# Shaping a nanobody against an SDR family oxidoreductase

The target is an NAD(P)-dependent oxidoreductase of the SDR family from Bacillota, and the sequence used may be just one domain of it. Its site consists of beta strands and flanking helices, offering backbone groups, hydrophobic side chains and lysines.

Target sequence: MKNILITGAANGIGYYLARQLLSEGYNVTVLDLKTDNLSSLCEEYDSLFSLTCDVRDLKQMEICVSKSVKKYGSIDCAVHNA

Starting nanobody: EVQLLESGGGLVQPGGSLRLSCAASGRTSSIDSVGWFRQAPGKGREFVATIKWRDGSTYYGDSVKGRFTISRDNSKNTAYLQMNSLRAEDTAVYYCAAMLVWSVNVGDPDVYDYWGQGTQVTVSS

Predicted complex (target, then binder):
């Protein structure tokens, strides 16, 4: 199953993309500074993995990417929307 | 590295109370939140509760809401789980777990980066 990582997906266009990919059966990792509004979507889809991450912080990014890979395997597509 | 050490487990009668402690050591400044899971024999790990280190926000599993309270003492790098109105079904090994990067998926063991060795809680007459 493909693993899609999206930055800036807690709202706006990124949120729509994440929801669409989840509905198509992808595993989706969302990175955003604020992820509280993703709680409902996380309840709806077991395949959504949300992480509160400052993408400007390389150390946080490395941790988040590592967690996504550990959970879903290598990242097949990364969408930088932030 | 972060090390987590649980304490406070033991034998208690139904309806009784018990308080678990989880002392964190090592690179504790990296911890975003600390939580508790439990595992009964032959079952998977079940989410119990999580607390965010910075703002104290709490999250509970449905089976423990209203009976268990998670709390934190910032000065001691310690999380506590106050367990009241205990039932036989609460019998399990209780594990402390730490999350380095916040996730709203609090019930998913995969979001937790460090785990303690566990402490046994037995509810029996």
């Amino acid at each position: 199953m493909k693993n899609i990582l999206i930055t800036g997906a807690a709202n706006g266009i990124g949120y729509y993309l994440a929801r669409q990919l989840l509905s198509e059966g992808y595993n989706v990792t969302v990175l955003d500074l604020k992820t509280d509004n993703l709680s409902s979507l996380c309840e709806e889809y077991d395949s959504l993995f949300s992480l509160t991450c400052d993408v400007r912080d390389l150390k946080q990014m490395e941790i988040c990417v590592s967690k996504s890979v550990k959970k879903y395997g290598s990242i097949d597509c990364a969408v930088h929307n932030a | 590295e972060v090390q987590l050490l649980e304490s406070g487990g033991g034998l208690v009668q139904p309806g009784g109370s018990l308080r678990l402690s989880c002392a964190a050591s090592g690179r504790t400044s990296s911890i975003d939140s600390v939580g508790w899971f439990r595992q009964a024999p032959g079952k998977g790990r079940e989410f119990v509760a999580t607390i965010k280190w910075r703002d104290g926000s709490t999250y509970y599993g449905d089976s423990v809401k209203g009976r268990f309270t998670i709390s934190r003492d910032n000065s001691k790098n310690t999380a506590y789980l106050q367990m009241n109105s205990l039932r036989a079904e609460d019998t399990a090994v209780y594990y402390c777990a730490a999350m380095l990067v916040w996730s709203v998926n609090v019930g998913d063991p995969d979001v937790y980066d460090y785990w303690g060795q566990g402490t046994q809680v037995t509810v029996s007459s």

All structures here are predictions, and every binding outcome is calculated from them rather than measured.

Numbering is sequential along each chain, not by an antibody scheme. Substitutions are always in the binder, as are residues 100 to 113, in its CDR3 loop; other residues are the target's unless stated. Each variant is made from, and compared with, the baseline: the best design so far.

## P109T and D110Y

Problem: What happens when threonine replaces proline and tyrosine replaces aspartate?

Solution: The variant is predicted to bind more tightly and becomes the baseline. Asp110 forms a salt bridge with Lys71, whereas Tyr110 lies against Phe49, Lys70 and Lys71. Trp102 and Val104 also gain contact with Asp36. Position 109 has no consistent partner either way, but removing proline may relax the loop, so neither substitution can take sole credit.

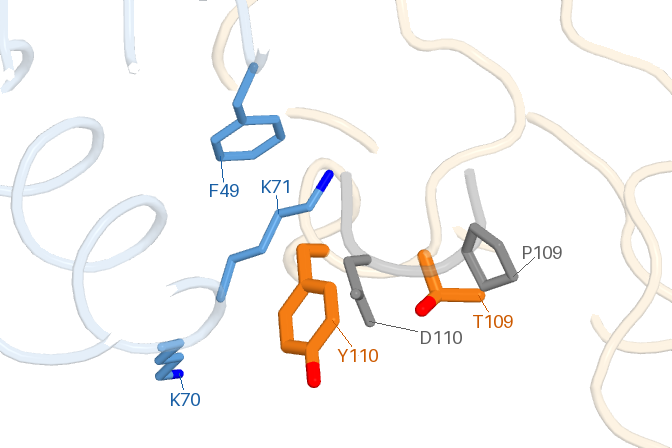
D110Y and P109T near Phe49, Lys70 and Lys71, with old side chains gray, new ones orange and target residues blue. Dashes in these pictures mark polar contacts in a single prediction; the discussion ignores those that don't recur across predictions.

## V104Q, Y110L and V111A

Problem: How does a polar glutamine at 104 fare alongside smaller side chains at 110 and 111?

Solution: The calculation strongly favors the trio, which is carried forward. Where Val104 simply rests against Asp36, Gln104 hydrogen-bonds to it and to the Thr35 backbone, and touches Ser39. Leu110 retains only Lys71, while Ala111 keeps valine's contacts with Phe49 and Lys67. Trp102 and Asn105 lose some hydrogen bonding. Glutamine plausibly suits this polar patch, though its effect is not isolated.

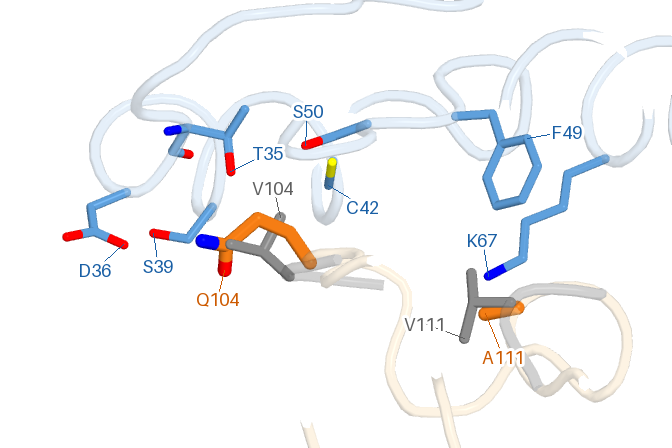
V104Q and V111A with target Thr35, Asp36, Ser39, Phe49 and Lys67.

## W102Y, S103D and D108G

Problem: What follows from a smaller ring at 102, an acid at 103 and glycine at 108?

Solution: This variant is strongly disfavored. In the baseline, Trp102 pairs backbones with Thr52, Ser103 hydrogen-bonds to the Ser50 backbone, and Asp108 forms a salt bridge with Lys71. The variant cannot be placed reliably on the target, so which interactions fail is unknown.

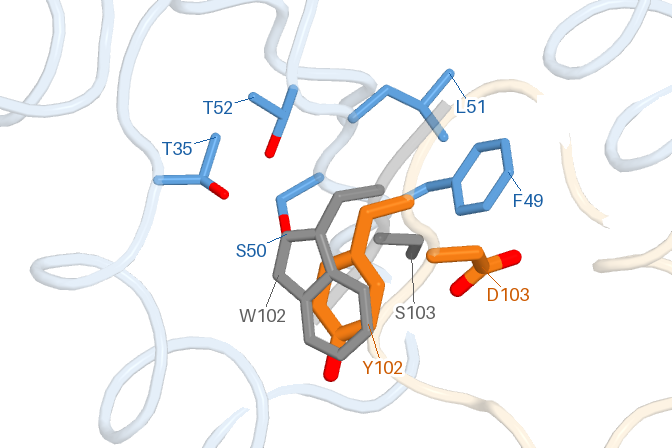
W102Y and S103D beside target Phe49 through Thr52.

## V101L and N105G

Problem: Suppose 101 grows to leucine while 105 loses its side chain?

Solution: The nanobody is predicted to bind more weakly. Leu101 keeps valine's contact with Ile63 but trades Cys64 for Gln60. Gly105 gives up asparagine's hydrogen bonds to the Leu48 and Ser50 backbone and its contact with Phe49. Losing that hold on the strand is a likely cost, although leucine may contribute.

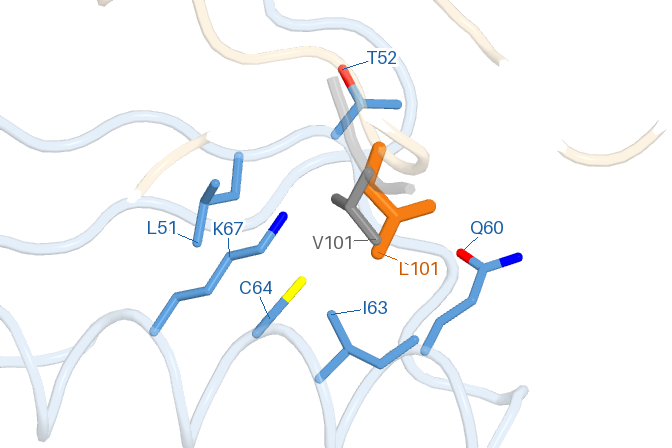
V101L among target Leu51, Gln60, Ile63 and Cys64.

## W102H

Problem: What does histidine do in place of tryptophan?

Solution: Predicted binding is much weaker. His102 preserves both the backbone pairing and the packing with Thr52, so its own contacts do not explain the drop. Leu100 and Val101 both lose Ile63, suggesting that the larger ring helps position its neighbors.

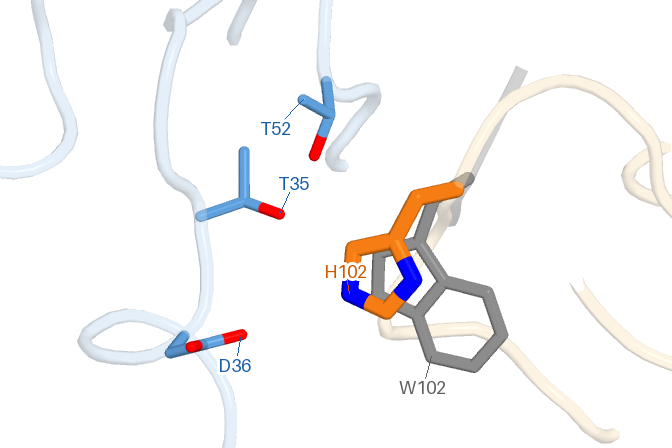
W102H with target Thr35, Asp36 and Thr52.

## S103I and D113E

Problem: How do isoleucine at 103 and a longer acid at 113 compare with the baseline?

Solution: They are heavily disfavored by the calculation, and no trustworthy arrangement emerges. Isoleucine lacks the hydroxyl that Ser103 offers the Ser50 backbone, and glutamate could alter the salt bridge Asp113 makes with Lys67. Either might be responsible.

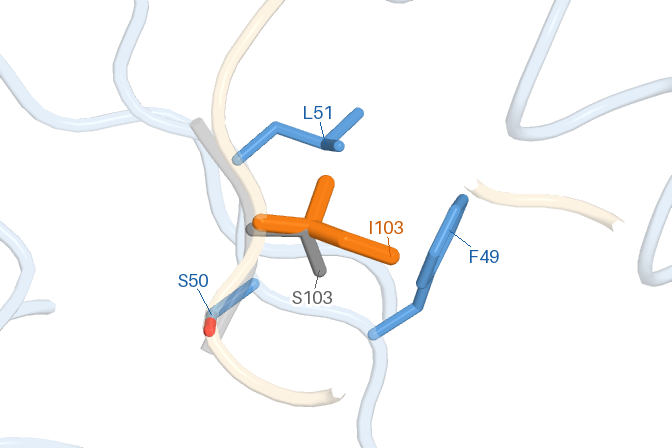
S103I beside target Phe49, Ser50 and Leu51.

## L100Y, S103N and D113E

Problem: What if Glu113 comes with asparagine at 103 and tyrosine at 100?

Solution: This variant is predicted to bind far more weakly. The replaced residues contact Ile63, Ser50 and Lys67, respectively, but the new complex is too uncertain to read. Keeping 103 polar is evidently not enough in this combination.

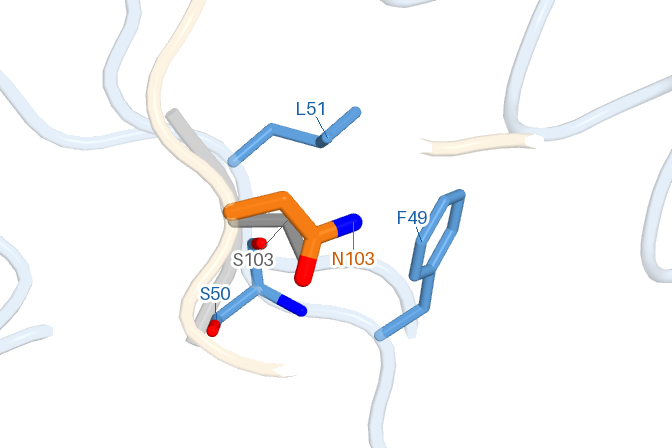
S103N beside target Phe49, Ser50 and Leu51.

## L100H

Problem: How does the design respond to histidine at 100 alone?

Solution: The calculation disfavors it. His100 touches Ile63 just as leucine does, so no lost contact accounts for the result. A polar ring is probably a poorer partner for that hydrocarbon side chain.

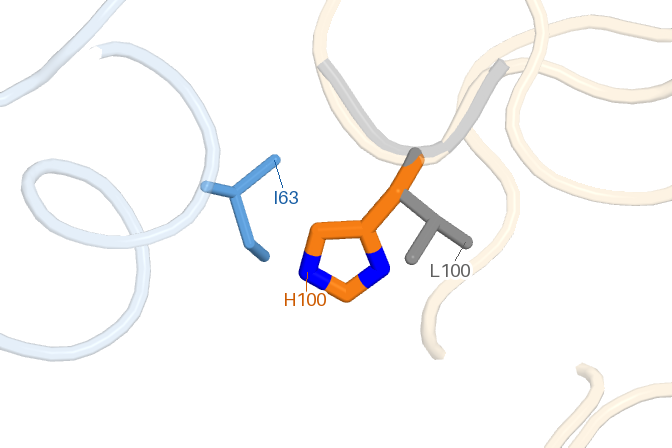
L100H next to target Ile63.

## S103T, A111W and D113N

Problem: What comes of threonine at 103, tryptophan at 111 and a neutral amide at 113?

Solution: Much weaker binding is predicted, with no dependable placement. Threonine retains a hydroxyl, but tryptophan may crowd alanine's spot by Phe49 and Lys67, and asparagine cannot reproduce the Lys67 salt bridge. These effects cannot be separated here.

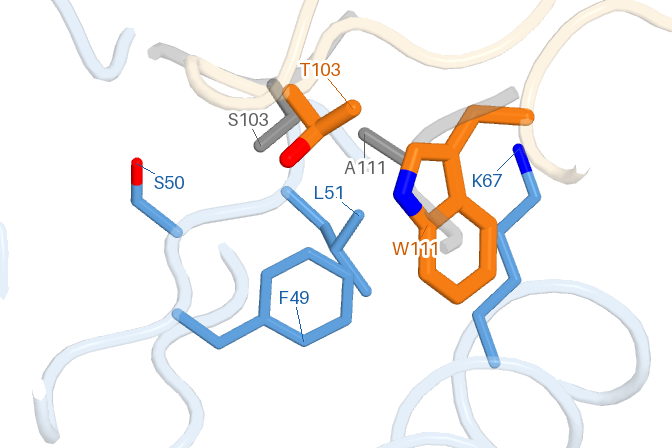
A111W and S103T with target Phe49, Ser50, Leu51 and Lys67.

## A111S and D113H

Problem: Where do serine at 111 and histidine at 113 take the design?

Solution: The pair is strongly disfavored. Ser111 only grazes alanine's partners, Phe49 and Lys67. His113 leans on Lys67 without aspartate's salt bridge. New backbone hydrogen bonds from Leu110 and Tyr112 to that lysine apparently fail to compensate.

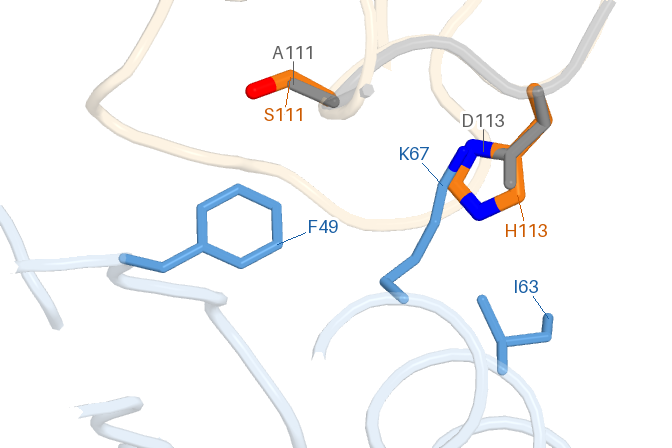
A111S and D113H with target Phe49, Ile63 and Lys67.

## S103Y, Q104N and D113Q

Problem: What about tyrosine at 103, a shorter amide at 104 and glutamine at 113?

Solution: Predicted binding is about the same, and the baseline stays. The nanobody, however, sits differently. Tyr103 leaves the Ser50 backbone for Leu48, Phe49 and Lys71. Asn104 moves from the Thr35 patch to Cys42, Glu43 and Asp46, while Gln113 exchanges Lys67 for Leu51 and the Thr52 backbone. The tie therefore says little about what the baseline arrangement tolerates.

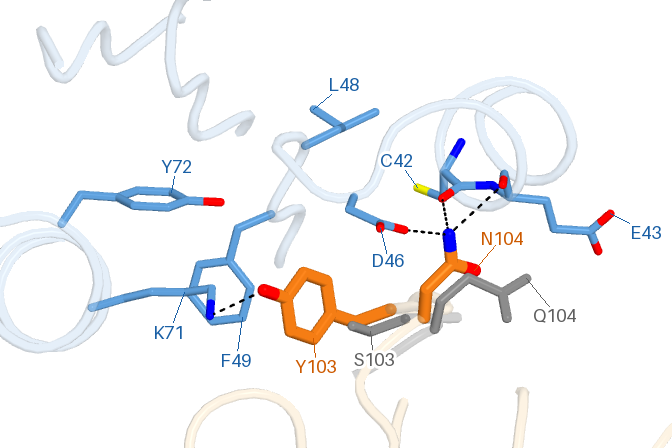
Q104N and S103Y near target Cys42, Glu43, Asp46, Phe49 and Lys71, with the old binder superimposed on the new pose.

## R27Y

Problem: What is the effect of exchanging a CDR1 arginine for tyrosine?

Solution: The calculation is essentially indifferent, and the substitution is not kept. Binder Arg27 lies near the similarly charged Lys59, while tyrosine finds no lasting partner. Any repulsion there seems to matter little.

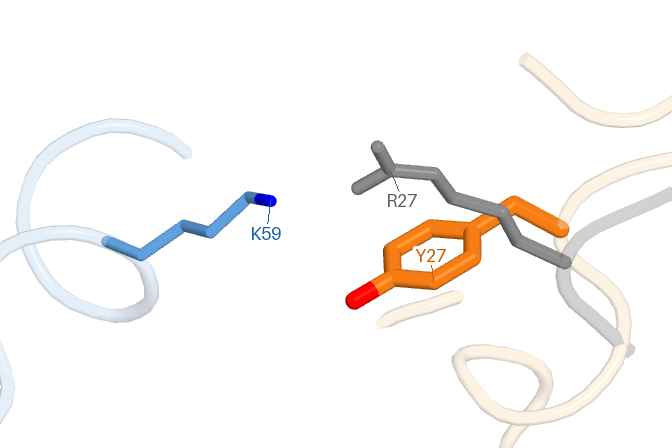
R27Y near target Lys59.

## L110D

Problem: What happens when 110 returns to its original aspartate?

Solution: The variant is predicted to bind more tightly and is the new baseline. Asp110 keeps leucine's packing against Lys71 and adds a salt bridge, while Asp113 settles against Lys67. Charge pairing probably explains the gain. The earlier move away from aspartate is no contradiction: it introduced tyrosine, came with P109T and had different neighbors.

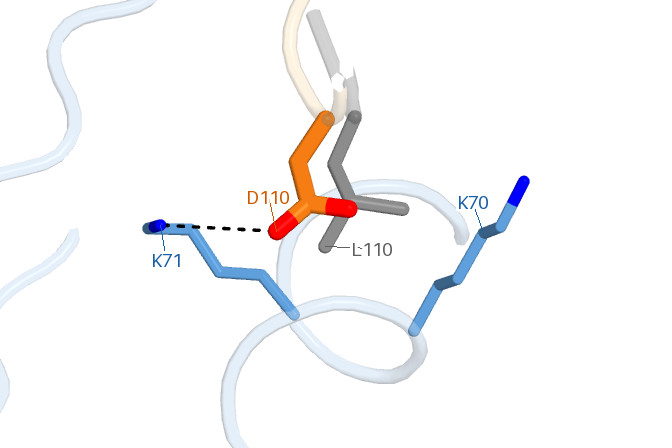
L110D with target Lys70 and Lys71.

## N105D

Problem: How does an aspartate fare at 105?

Solution: It is strongly disfavored by the calculation. Asn105 hydrogen-bonds to Leu48 and Ser50 and rests on Phe49, whereas Asp105 holds nothing consistently. The shapes are similar, but aspartate has no amide to donate hydrogen bonds to backbone carbonyls, which likely explains the loss.

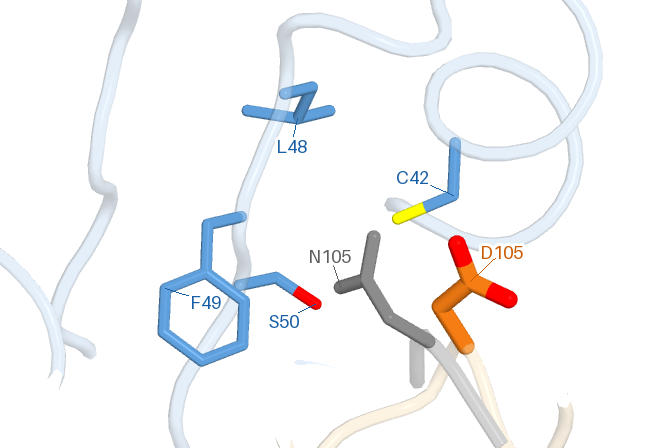
N105D with target Cys42, Leu48, Phe49 and Ser50.

## L100V and N105F

Problem: Suppose 100 shrinks to valine and 105 becomes aromatic?

Solution: Binding is predicted to be far weaker. Val100 still reaches Ile63. Phe105 lies against Cys42, Leu48 and Phe49 but forfeits asparagine's hydrogen bonds, and Gln104 loses its bond to Asp36. Hydrophobic contact appears a poor replacement, though valine may share the blame.

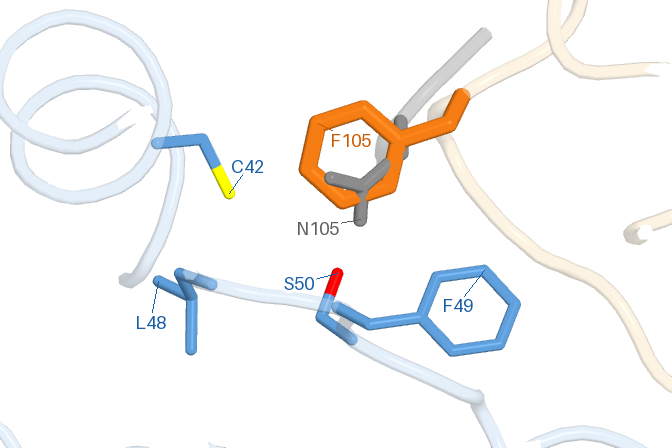
N105F with target Cys42, Leu48, Phe49 and Ser50.

## T58A

Problem: What does trimming a CDR2 threonine to alanine do?

Solution: The prediction hardly moves, so the baseline stands. Neither side chain at binder position 58 makes regular contact with the target, which fits the neutral result.

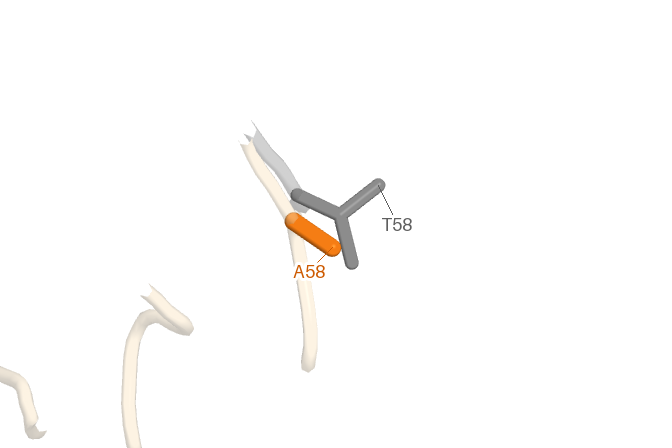
T58A, with no target residue near enough to draw.

## A111M

Problem: How is a long, flexible methionine received at 111?

Solution: The calculation disfavors it sharply. Ala111 engages Lys67 through a backbone hydrogen bond; with methionine, the complex has no reliable geometry. Limited room is a reasonable inference, although the more compact valine fits in earlier designs.

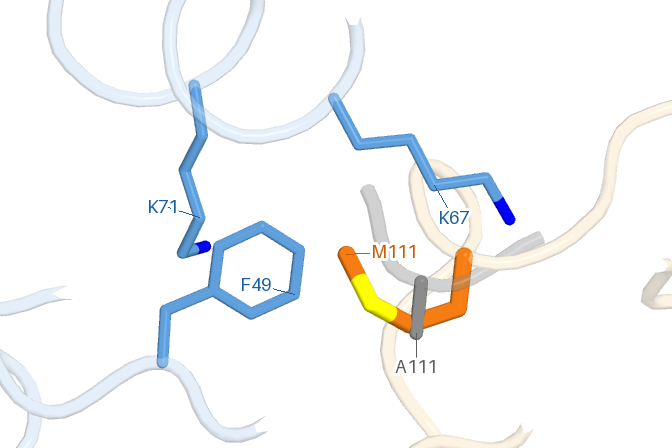
A111M with target Phe49, Lys67 and Lys71.

## N105D and D113E

Problem: What results when Asp105 is combined with glutamate at 113?

Solution: This variant is predicted to bind much more weakly. Asp105 abandons the strand for a salt bridge with Lys71, and Ser103 loses its bond to the Ser50 backbone. Glu113 keeps the Lys67 salt bridge and touches Ile63. Since N105D is strongly disfavored alone, it could account for the outcome.

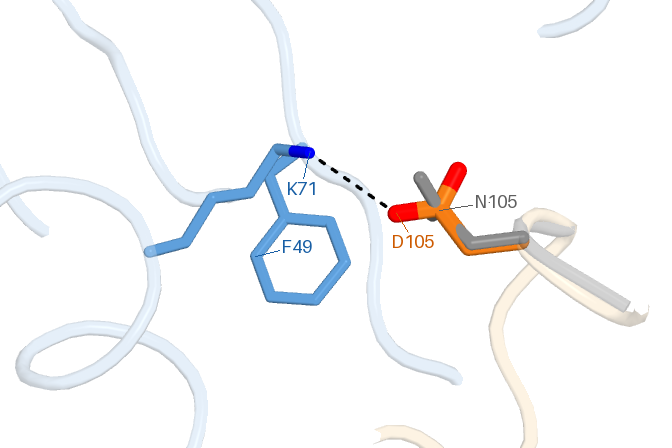
N105D near target Phe49 and Lys71, with the old binder superimposed on the new pose.

## What the target wants

The best design is the L110D variant, which differs from the start by V104Q, P109T and V111A. It is predicted to bind far more tightly than the starting nanobody, with moderate confidence in the modelled interface.

Final sequence: EVQLLESGGGLVQPGGSLRLSCAASGRTSSIDSVGWFRQAPGKGREFVATIKWRDGSTYYGDSVKGRFTISRDNSKNTAYLQMNSLRAEDTAVYYCAAMLVWSQNVGDTDAYDYWGQGTQVTVSS

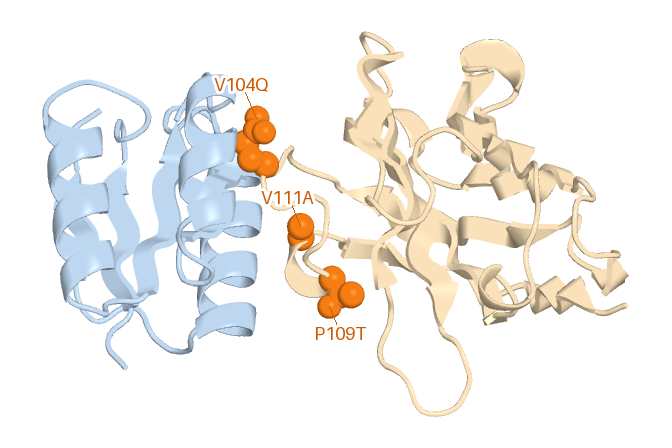
The final complex, with the target pale blue, the binder pale orange and side chains that differ from the start as orange spheres.

The predictions favor a CDR3 that follows the target strand from Leu48 to Thr52. Single substitutions support a large ring at Trp102 and a hydrogen-bond-donating amide at Asn105. A small hydroxyl at Ser103 and a long amide at Gln104, reaching Thr35 and Asp36, also appear suitable, though that evidence comes from combinations.

Along the helix, the predictions favor hydrophobic Leu100 and Val101 against Ile63, a compact alanine at 111, and aspartates facing the lysines: Asp108 and Asp110 at Lys71, and Asp113 at Lys67. Of these acids, only Asp110 is tested alone.

The calculation argues against histidine at 100 or 102, bulk at 111, and giving up the amide at 105. In these models, negative charge suits the positions facing the lysines, but it does not replace hydrogen bonds to the strand.